# Fitting a Minibinder to an HPr Protein

How do you cover an exposed, greasy patch when hydroxyl groups and positive charges sit right beside it? A binder must shed water from the hydrocarbon without stranding the polar groups. That is the problem posed by our target, an HPr family phosphocarrier protein from a Planctomycetota bacterium.

Here is the target: MAEPEQAPDATVPVCVVQEVEIPNPQGIHARPATLIARTAAPFKSQVTLRRNDASANAKSTIQVLTLAAEQGAKVTVQACGEDAQQAVEALVALVRRGFDEM

And here is our 71-residue starting minibinder: NNNKEKKEKAAAKAEKILEKVEEKFEKIVKRLRRILKRNNNERVVRRVKKILEILEIINEALLEIVDILRQ

Folding the sequences together gives this model.
Amino acid sequence: MAEPEQAPDATVPVCVVQEVEIPNPQGIHARPATLIARTAAPFKSQVTLRRNDASANAKSTIQVLTLAAEQGAKVTVQACGEDAQQAVEALVALVRRGFDEM
Amino acid sequence: NNNKEKKEKAAAKAEKILEKVEEKFEKIVKRLRRILKRNNNERVVRRVKKILEILEIINEALLEIVDILRQ
Repeated sequence: MAEPEQAPDATVPVCVVQEVEIPNPQGIHARPATLIARTAAPFKSQVTLRRNDASANAKSTIQVLTLAAEQGAKVTVQACGEDAQQAVEALVALVRRGFDEM
Repeated sequence: NNNKEKKEKAAAKAEKILEKVEEKFEKIVKRLRRILKRNNNERVVRRVKKILEILEIINEALLEIVDILRQ
């Protein structure tokens, strides 16, 4: 059941969304997928990566691998929860650093 | 401190093994994705999803082992 957008007496979880482009030549292969999962793991928020119509729990290396995100792919980072802003910032920074492999 | 150095070396070795395992998992995931592109059979899709769940469980267990070795 979804609350109406203008129903102020209901608490809506904080969600932060940001799109990034995958910069590294090999894209999200095994090592970047592991780095994403390890970076997301300490956050309490739910963290989701989206590519086209596919989504992955960012805390799961296997699900992140299923996105098959190559160089140039546009991936949306979404986090919902009390530390959502920090989670998105951490993952976006990791992506922009090329997963520390550039 | 000798104990801290031993824990760091064991954790680093375990992480390297995990990286090699995750590279193999990537190849399996790519093969499973190709199967799903060629086959919409409900039984096949369900089996592929189950295999992916098992891979996730294995990967999480390996990560737990690495975390324990760092302690």

Every structure and every effect on binding that we discuss is computed, not measured.

The target offers hydrophobic A30, I62 and L65, hydroxyl-bearing S60, T34, T61 and T66, and basic R31 and R38. The binder faces them with two helices. Mutated positions always belong to the binder, and each candidate is built on the running best and compared with it.

## 1. Positions 22 and 29

We begin with E to R at position 22 and V to I at position 29, and the candidate ranks far worse. In the binder's first helix, E22 hydrogen-bonds to target T34, while V29 rests on target L65 and T66. Both replacements are larger, so crowding is plausible. With no reliable pose, however, the new contacts are unknown.

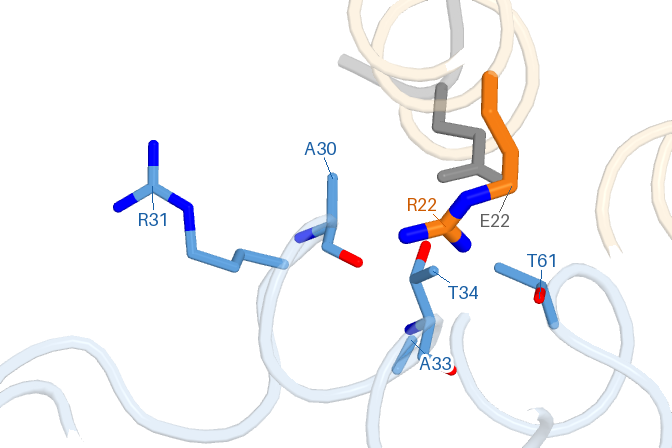
E to R at position 22, overlaid on the earlier pose near target A30, T34 and T61, with the old side chain gray, the new one orange and target residues blue. These views use one predicted model apiece and draw its polar contacts as dashes; the discussion ignores those that don't recur across predictions.

## 2. Positions 22 and 56

E to H at position 22, with E to I at position 56, gives a far poorer predicted binder, again without a dependable pose. E56, in the second helix, hydrogen-bonds to target S60 and leans on target I62. Isoleucine cannot make that bond, and histidine may not reach target T34 as E22 does.

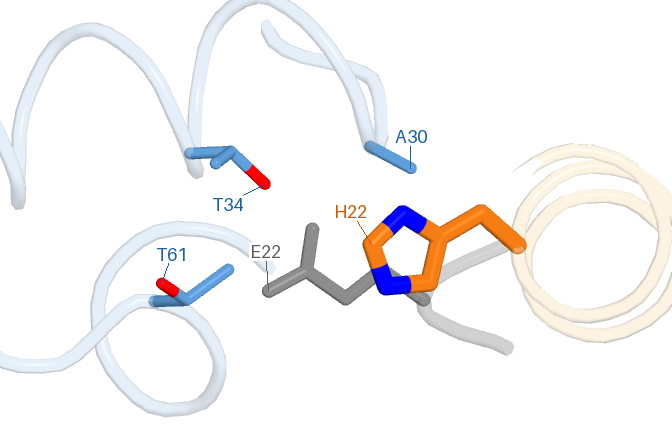
E to H at position 22, with target A30, T34 and T61.

## 3. Positions 33 and 56

Next come R to L at position 33 and E to A at position 56. This candidate ranks worse, and its placement is uncertain. Leucine removes a positive charge near target R51, but also forfeits R33's hydrogen bond to the backbone of target T66. Alanine gives up the bond to target S60. Either loss could matter.

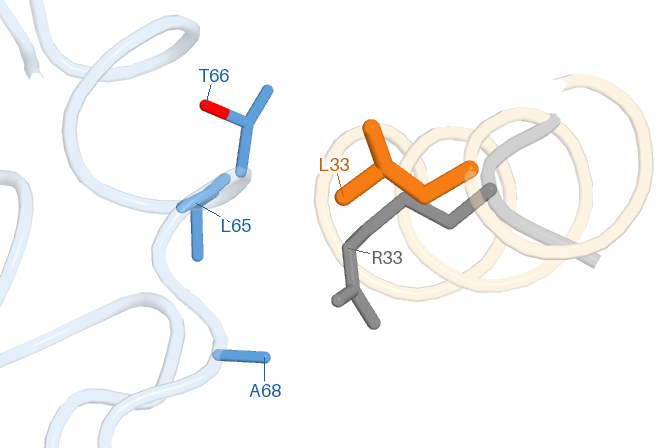
R to L at position 33, overlaid on the earlier pose near target L65, T66 and A68.

## 4. Positions 25 and 52

F to Y at position 25 and L to I at position 52 are predicted to destabilize the complex severely, leaving no clear binding mode. F25 lies against target I62, and L52 grazes target I62 and T66. Tyrosine may push a hydroxyl into greasy surroundings, while isoleucine's branch may alter the fit.

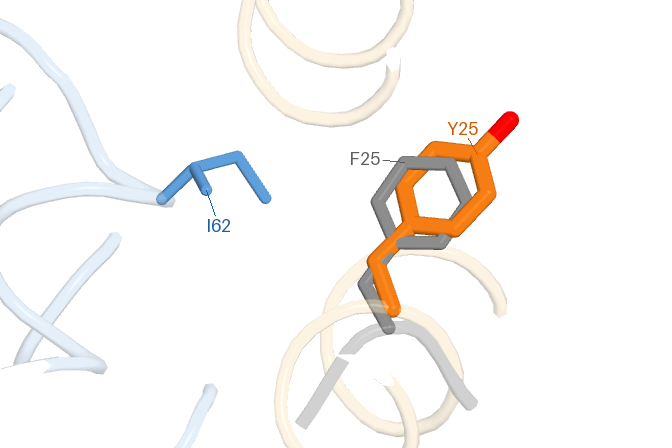
F to Y at position 25, overlaid on the earlier pose beside target I62.

## 5. Positions 23 and 56

With E to I at position 23 and E to F at position 56, the design ranks far worse. E23 only brushes target A30, so the bulky ring replacing E56 beside target S60 and I62 is the more obvious suspect. No trustworthy pose confirms this.

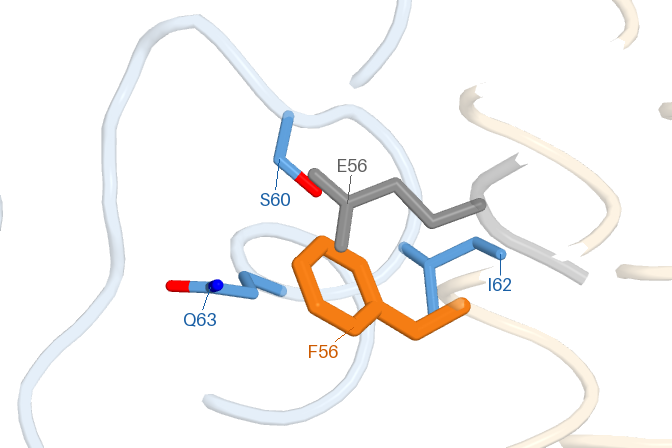
E to F at position 56, with target S60, I62 and Q63.

## 6. Positions 47 and 60

R to T at position 47 and E to D at position 60 yield a better predicted binder, which becomes the running best. Neither second-helix position touches the target consistently, before or after, and E56 actually loses its bond to target S60. The contacts do not explain this gain.

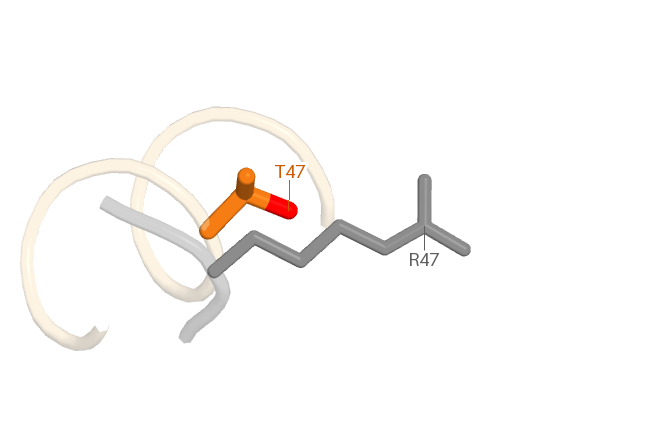
R to T at position 47, with no target residue close enough to draw.

## 7. Positions 7, 19 and 22

Now take K to R at position 7, E to L at position 19 and E to A at position 22. The candidate ranks far better, and we keep all three.

Position 7 stays clear of the target. E19 has no lasting contact, but L19 settles against target R31 and T34, whose side chains offer hydrocarbon as well as polar groups. A22 surrenders the hydrogen bond to target T34 and only skims the surface. Meanwhile, E23 meets target A30, L52 meets target I62, and E56 regains its bond to target S60. Perhaps the leucine adds grip while the alanine lets the helix seat better, but we cannot divide the credit.

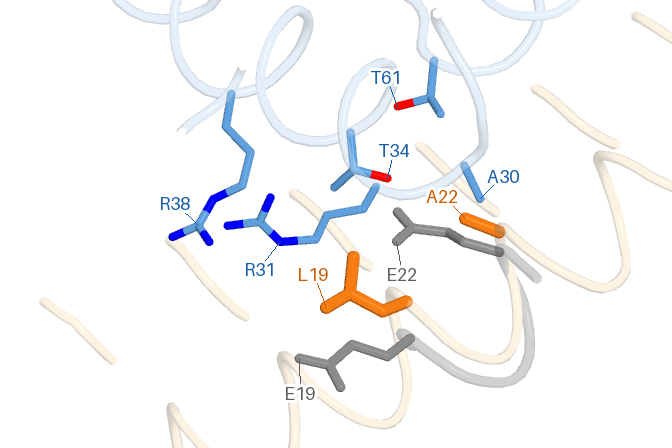
E to A at position 22 and E to L at position 19, with target A30, R31 and T34.

## 8. Positions 15 and 53

E to D at position 15 and E to R at position 53 rank about the same, so the running best stands. The shorter acid preserves E15's salt bridge to target R38, and position 53 remains out of contact. L19 trades target T34 for target A30, and L52 slips off target I62, with little net effect.

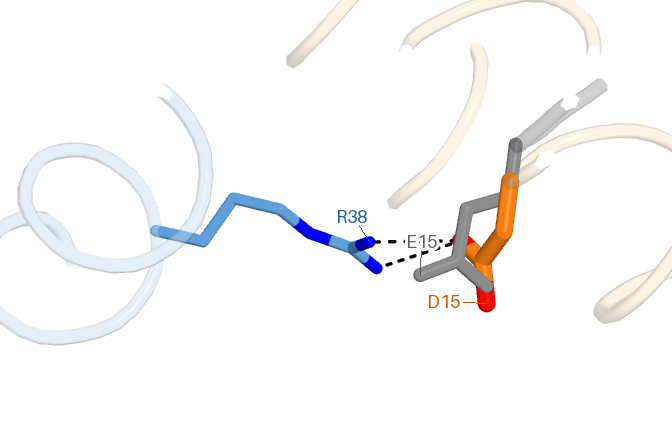
E to D at position 15, with target R38.

## 9. Positions 15, 55 and 63

E to A at position 15, L to H at position 55 and L to Y at position 63 make a far poorer predicted binder with no settled pose. Alanine cannot form the salt bridge to target R38. Histidine brings polarity where L55 covers target I62, and tyrosine adds bulk where L63 meets target R38. Any of these could be responsible.

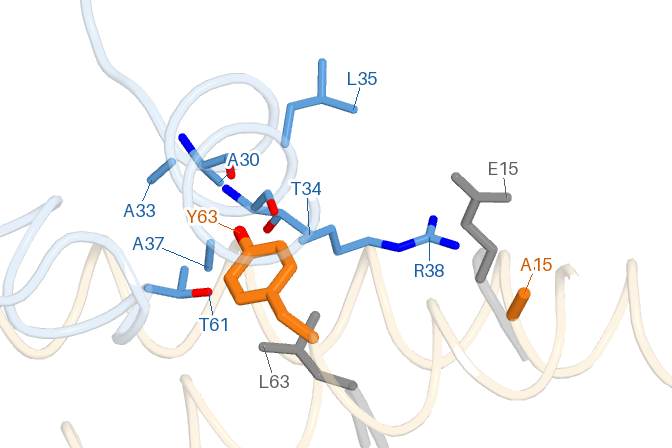
L to Y at position 63 and E to A at position 15, overlaid on the earlier pose near target T34, A37 and R38.

## 10. Positions 29 and 55

V to I at position 29 and L to A at position 55 are predicted to destabilize the complex greatly, and the docking becomes uncertain. Isoleucine may overfill V29's place against target L65 and T66, while alanine probably leaves target I62 less covered.

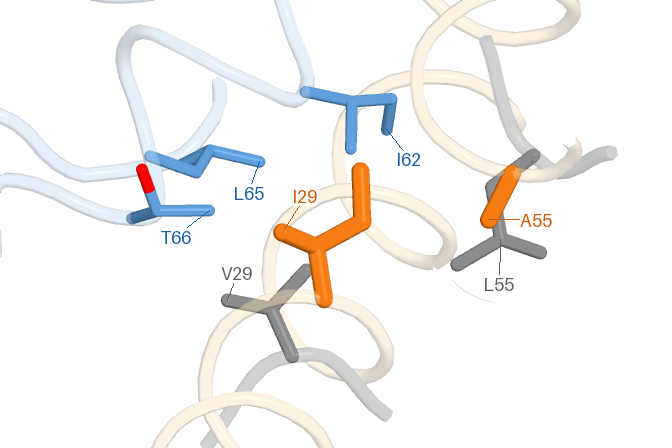
V to I at position 29 and L to A at position 55, overlaid on the earlier pose near target I62, L65 and T66.

## 11. Positions 26 and 67

The candidate with E to L at position 26 and D to P at position 67 ranks far worse and finds no convincing pose. E26 lies against target H29 and L65 and hydrogen-bonds to the backbone of target A30, a bond leucine cannot supply. D67 hardly reaches target R38, but proline could disrupt the second helix.

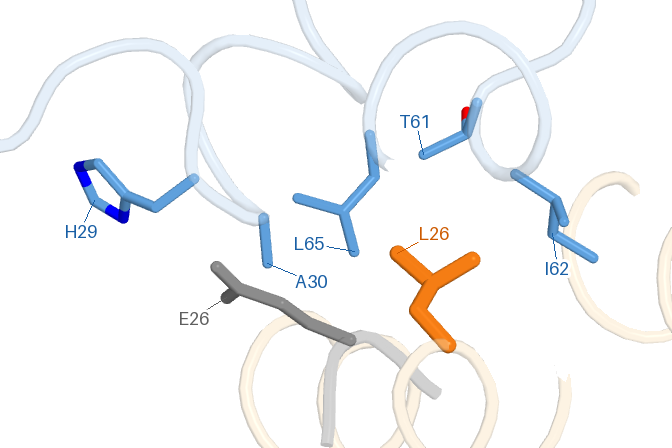
E to L at position 26, with target H29, A30 and L65.

## 12. Positions 26 and 56

E to K at position 26 plus E to L at position 56 gives a much poorer predicted binder, with no reliable placement. Lysine cannot accept the backbone hydrogen bond from target A30. Leucine also removes E56's bonds, which in the running best reach target S60 and Q63.

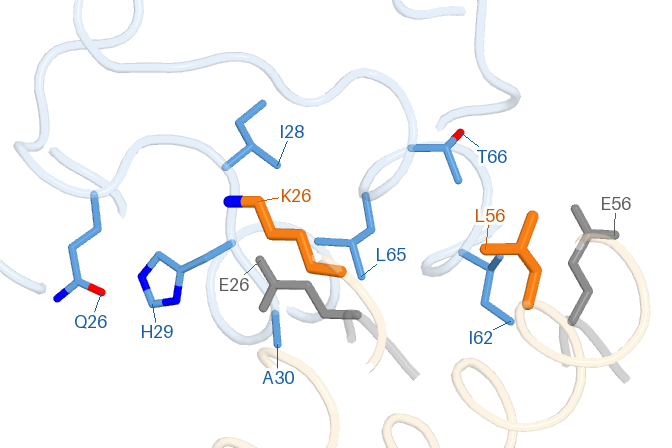
E to K at position 26 and E to L at position 56, with target H29, A30 and I62.

## 13. Positions 22 and 55

A to M at position 22 and L to Y at position 55 rank far worse, leaving the pose in doubt. Methionine may be too long for A22's space by target A30, T34 and L65, and tyrosine may fit target I62 less well than leucine.

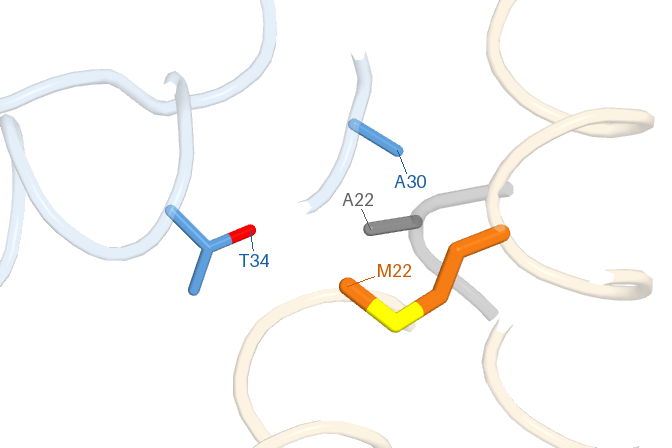
A to M at position 22, with target A30 and T34.

## 14. Positions 29 and 56

V to W at position 29 and E to W at position 56 are predicted to destabilize the complex sharply. No credible arrangement emerges, but large rings facing target L65 and T66 on one helix, and target I62 on the other, could hold the partners apart.

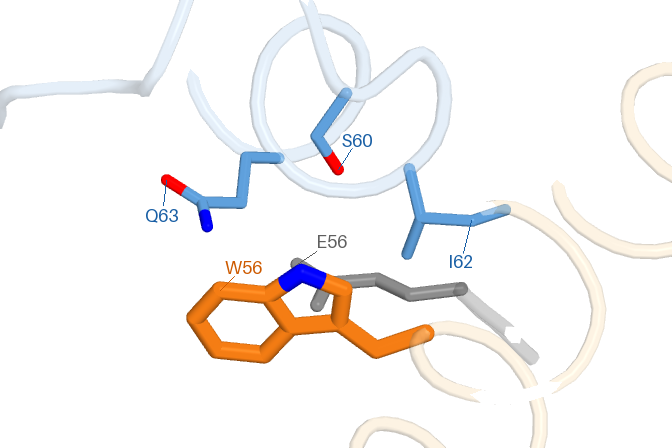
E to W at position 56, with target S60, I62 and Q63.

## 15. Positions 19, 22 and 56

L to E at position 19, A to P at position 22 and E to D at position 56 produce a far poorer predicted binder whose pose is unresolved. We lose the leucine against target R31 and T34, risk kinking the first helix, and shorten the acid that reaches target S60 and Q63.

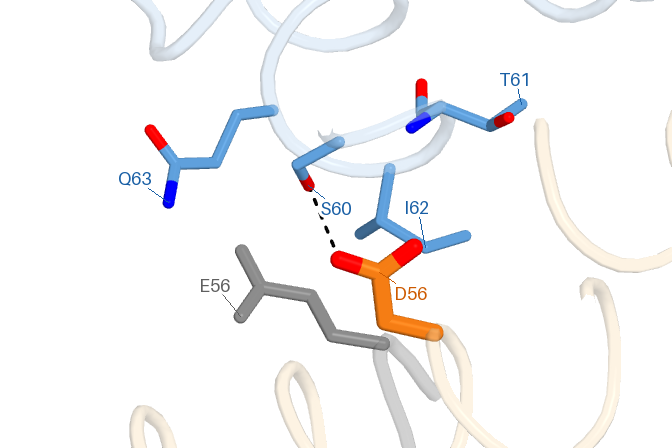
E to D at position 56, with target S60, I62 and Q63.

## 16. Positions 55 and 56

L to Y at position 55 with E to V at position 56 ranks far worse, without a firm pose. Both original residues touch target I62. A larger ring beside a branched valine may spoil that fit, and valine is less comfortable in a helix.

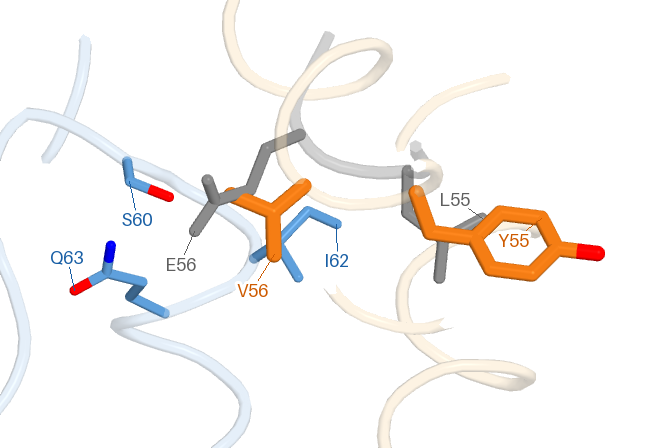
E to V at position 56 and L to Y at position 55, overlaid on the earlier pose near target S60, I62 and Q63.

## 17. Positions 22 and 26

A to R at position 22 and E to P at position 26 are predicted to destabilize the complex heavily, and the binder cannot be placed with confidence. Arginine may crowd target A30 and T34. Proline removes E26's bond to the target A30 backbone and probably distorts the helix.

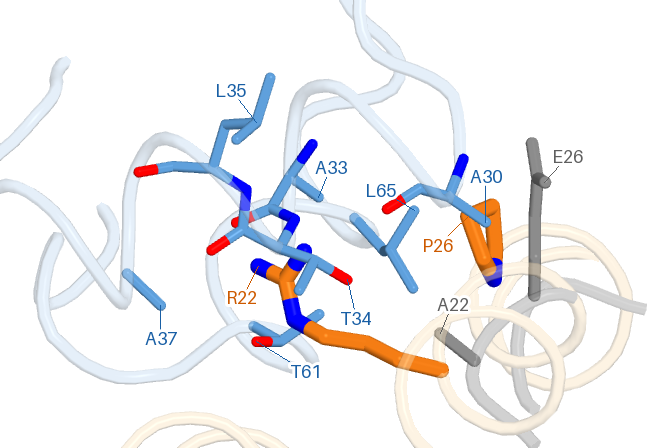
E to P at position 26 and A to R at position 22, overlaid on the earlier pose near target A30, T34 and L65.

## 18. Positions 41 and 56

N to S at position 41 and E to A at position 56 give a better predicted binder, and both are kept. Position 41, in the loop, has no steady contact either way. A56 still touches target I62 but drops the bonds to target S60 and Q63, so those appear dispensable here. E15 now also packs against target R38, while L19 leaves target T34 and L52 leaves target I62.

Recall that candidate 3 also carries A56. That casts suspicion on its loss of R33, although the backgrounds differ.

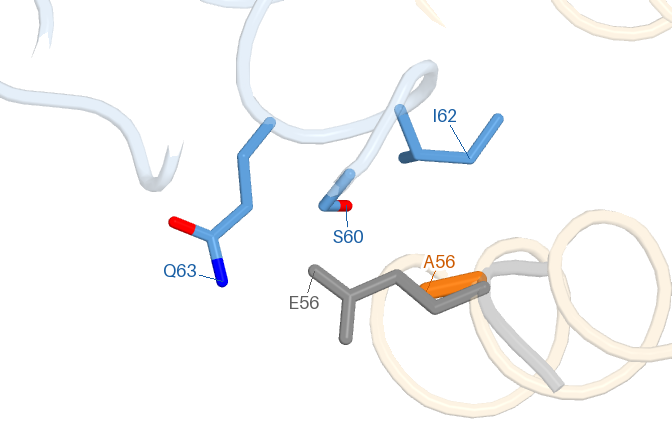
E to A at position 56, with target S60, I62 and Q63.

## What this target wants

Candidate 18, which accumulates the mutations of candidates 6, 7 and 18, is the best overall. It ranks far better than the start and has a confidently predicted interface.

Here is its sequence: NNNKEKREKAAAKAEKILLKVAEKFEKIVKRLRRILKRNNSERVVRTVKKILEILAIINDALLEIVDILRQ

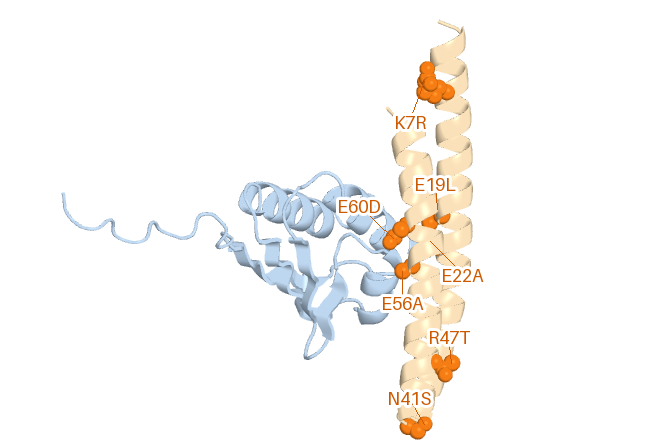
The whole final complex, with the target pale blue, the binder pale orange and side chains that differ from the start as orange spheres.

Because the mutations come in groups, each preference is an inference. The predictions favor a closely fitted hydrophobic core, with binder F25, L55 and A56 around target I62, V29 on target L65 and T66, and L52 on target T66. Leucines at binder positions 18, 19 and 63 extend the cover to target T34, R31 and R38, respectively.

They also favor well-placed polar partners: an acid at binder position 15 for target R38, E26 and R33 for the backbone of target A30 and T66, and N59 for target T61.

Alanine appears to suit binder positions 22 and 56. The predictions argue against bulky replacements there or at position 29, against prolines in the helices, and against giving up L55 or the side chains that bond to the target's backbone.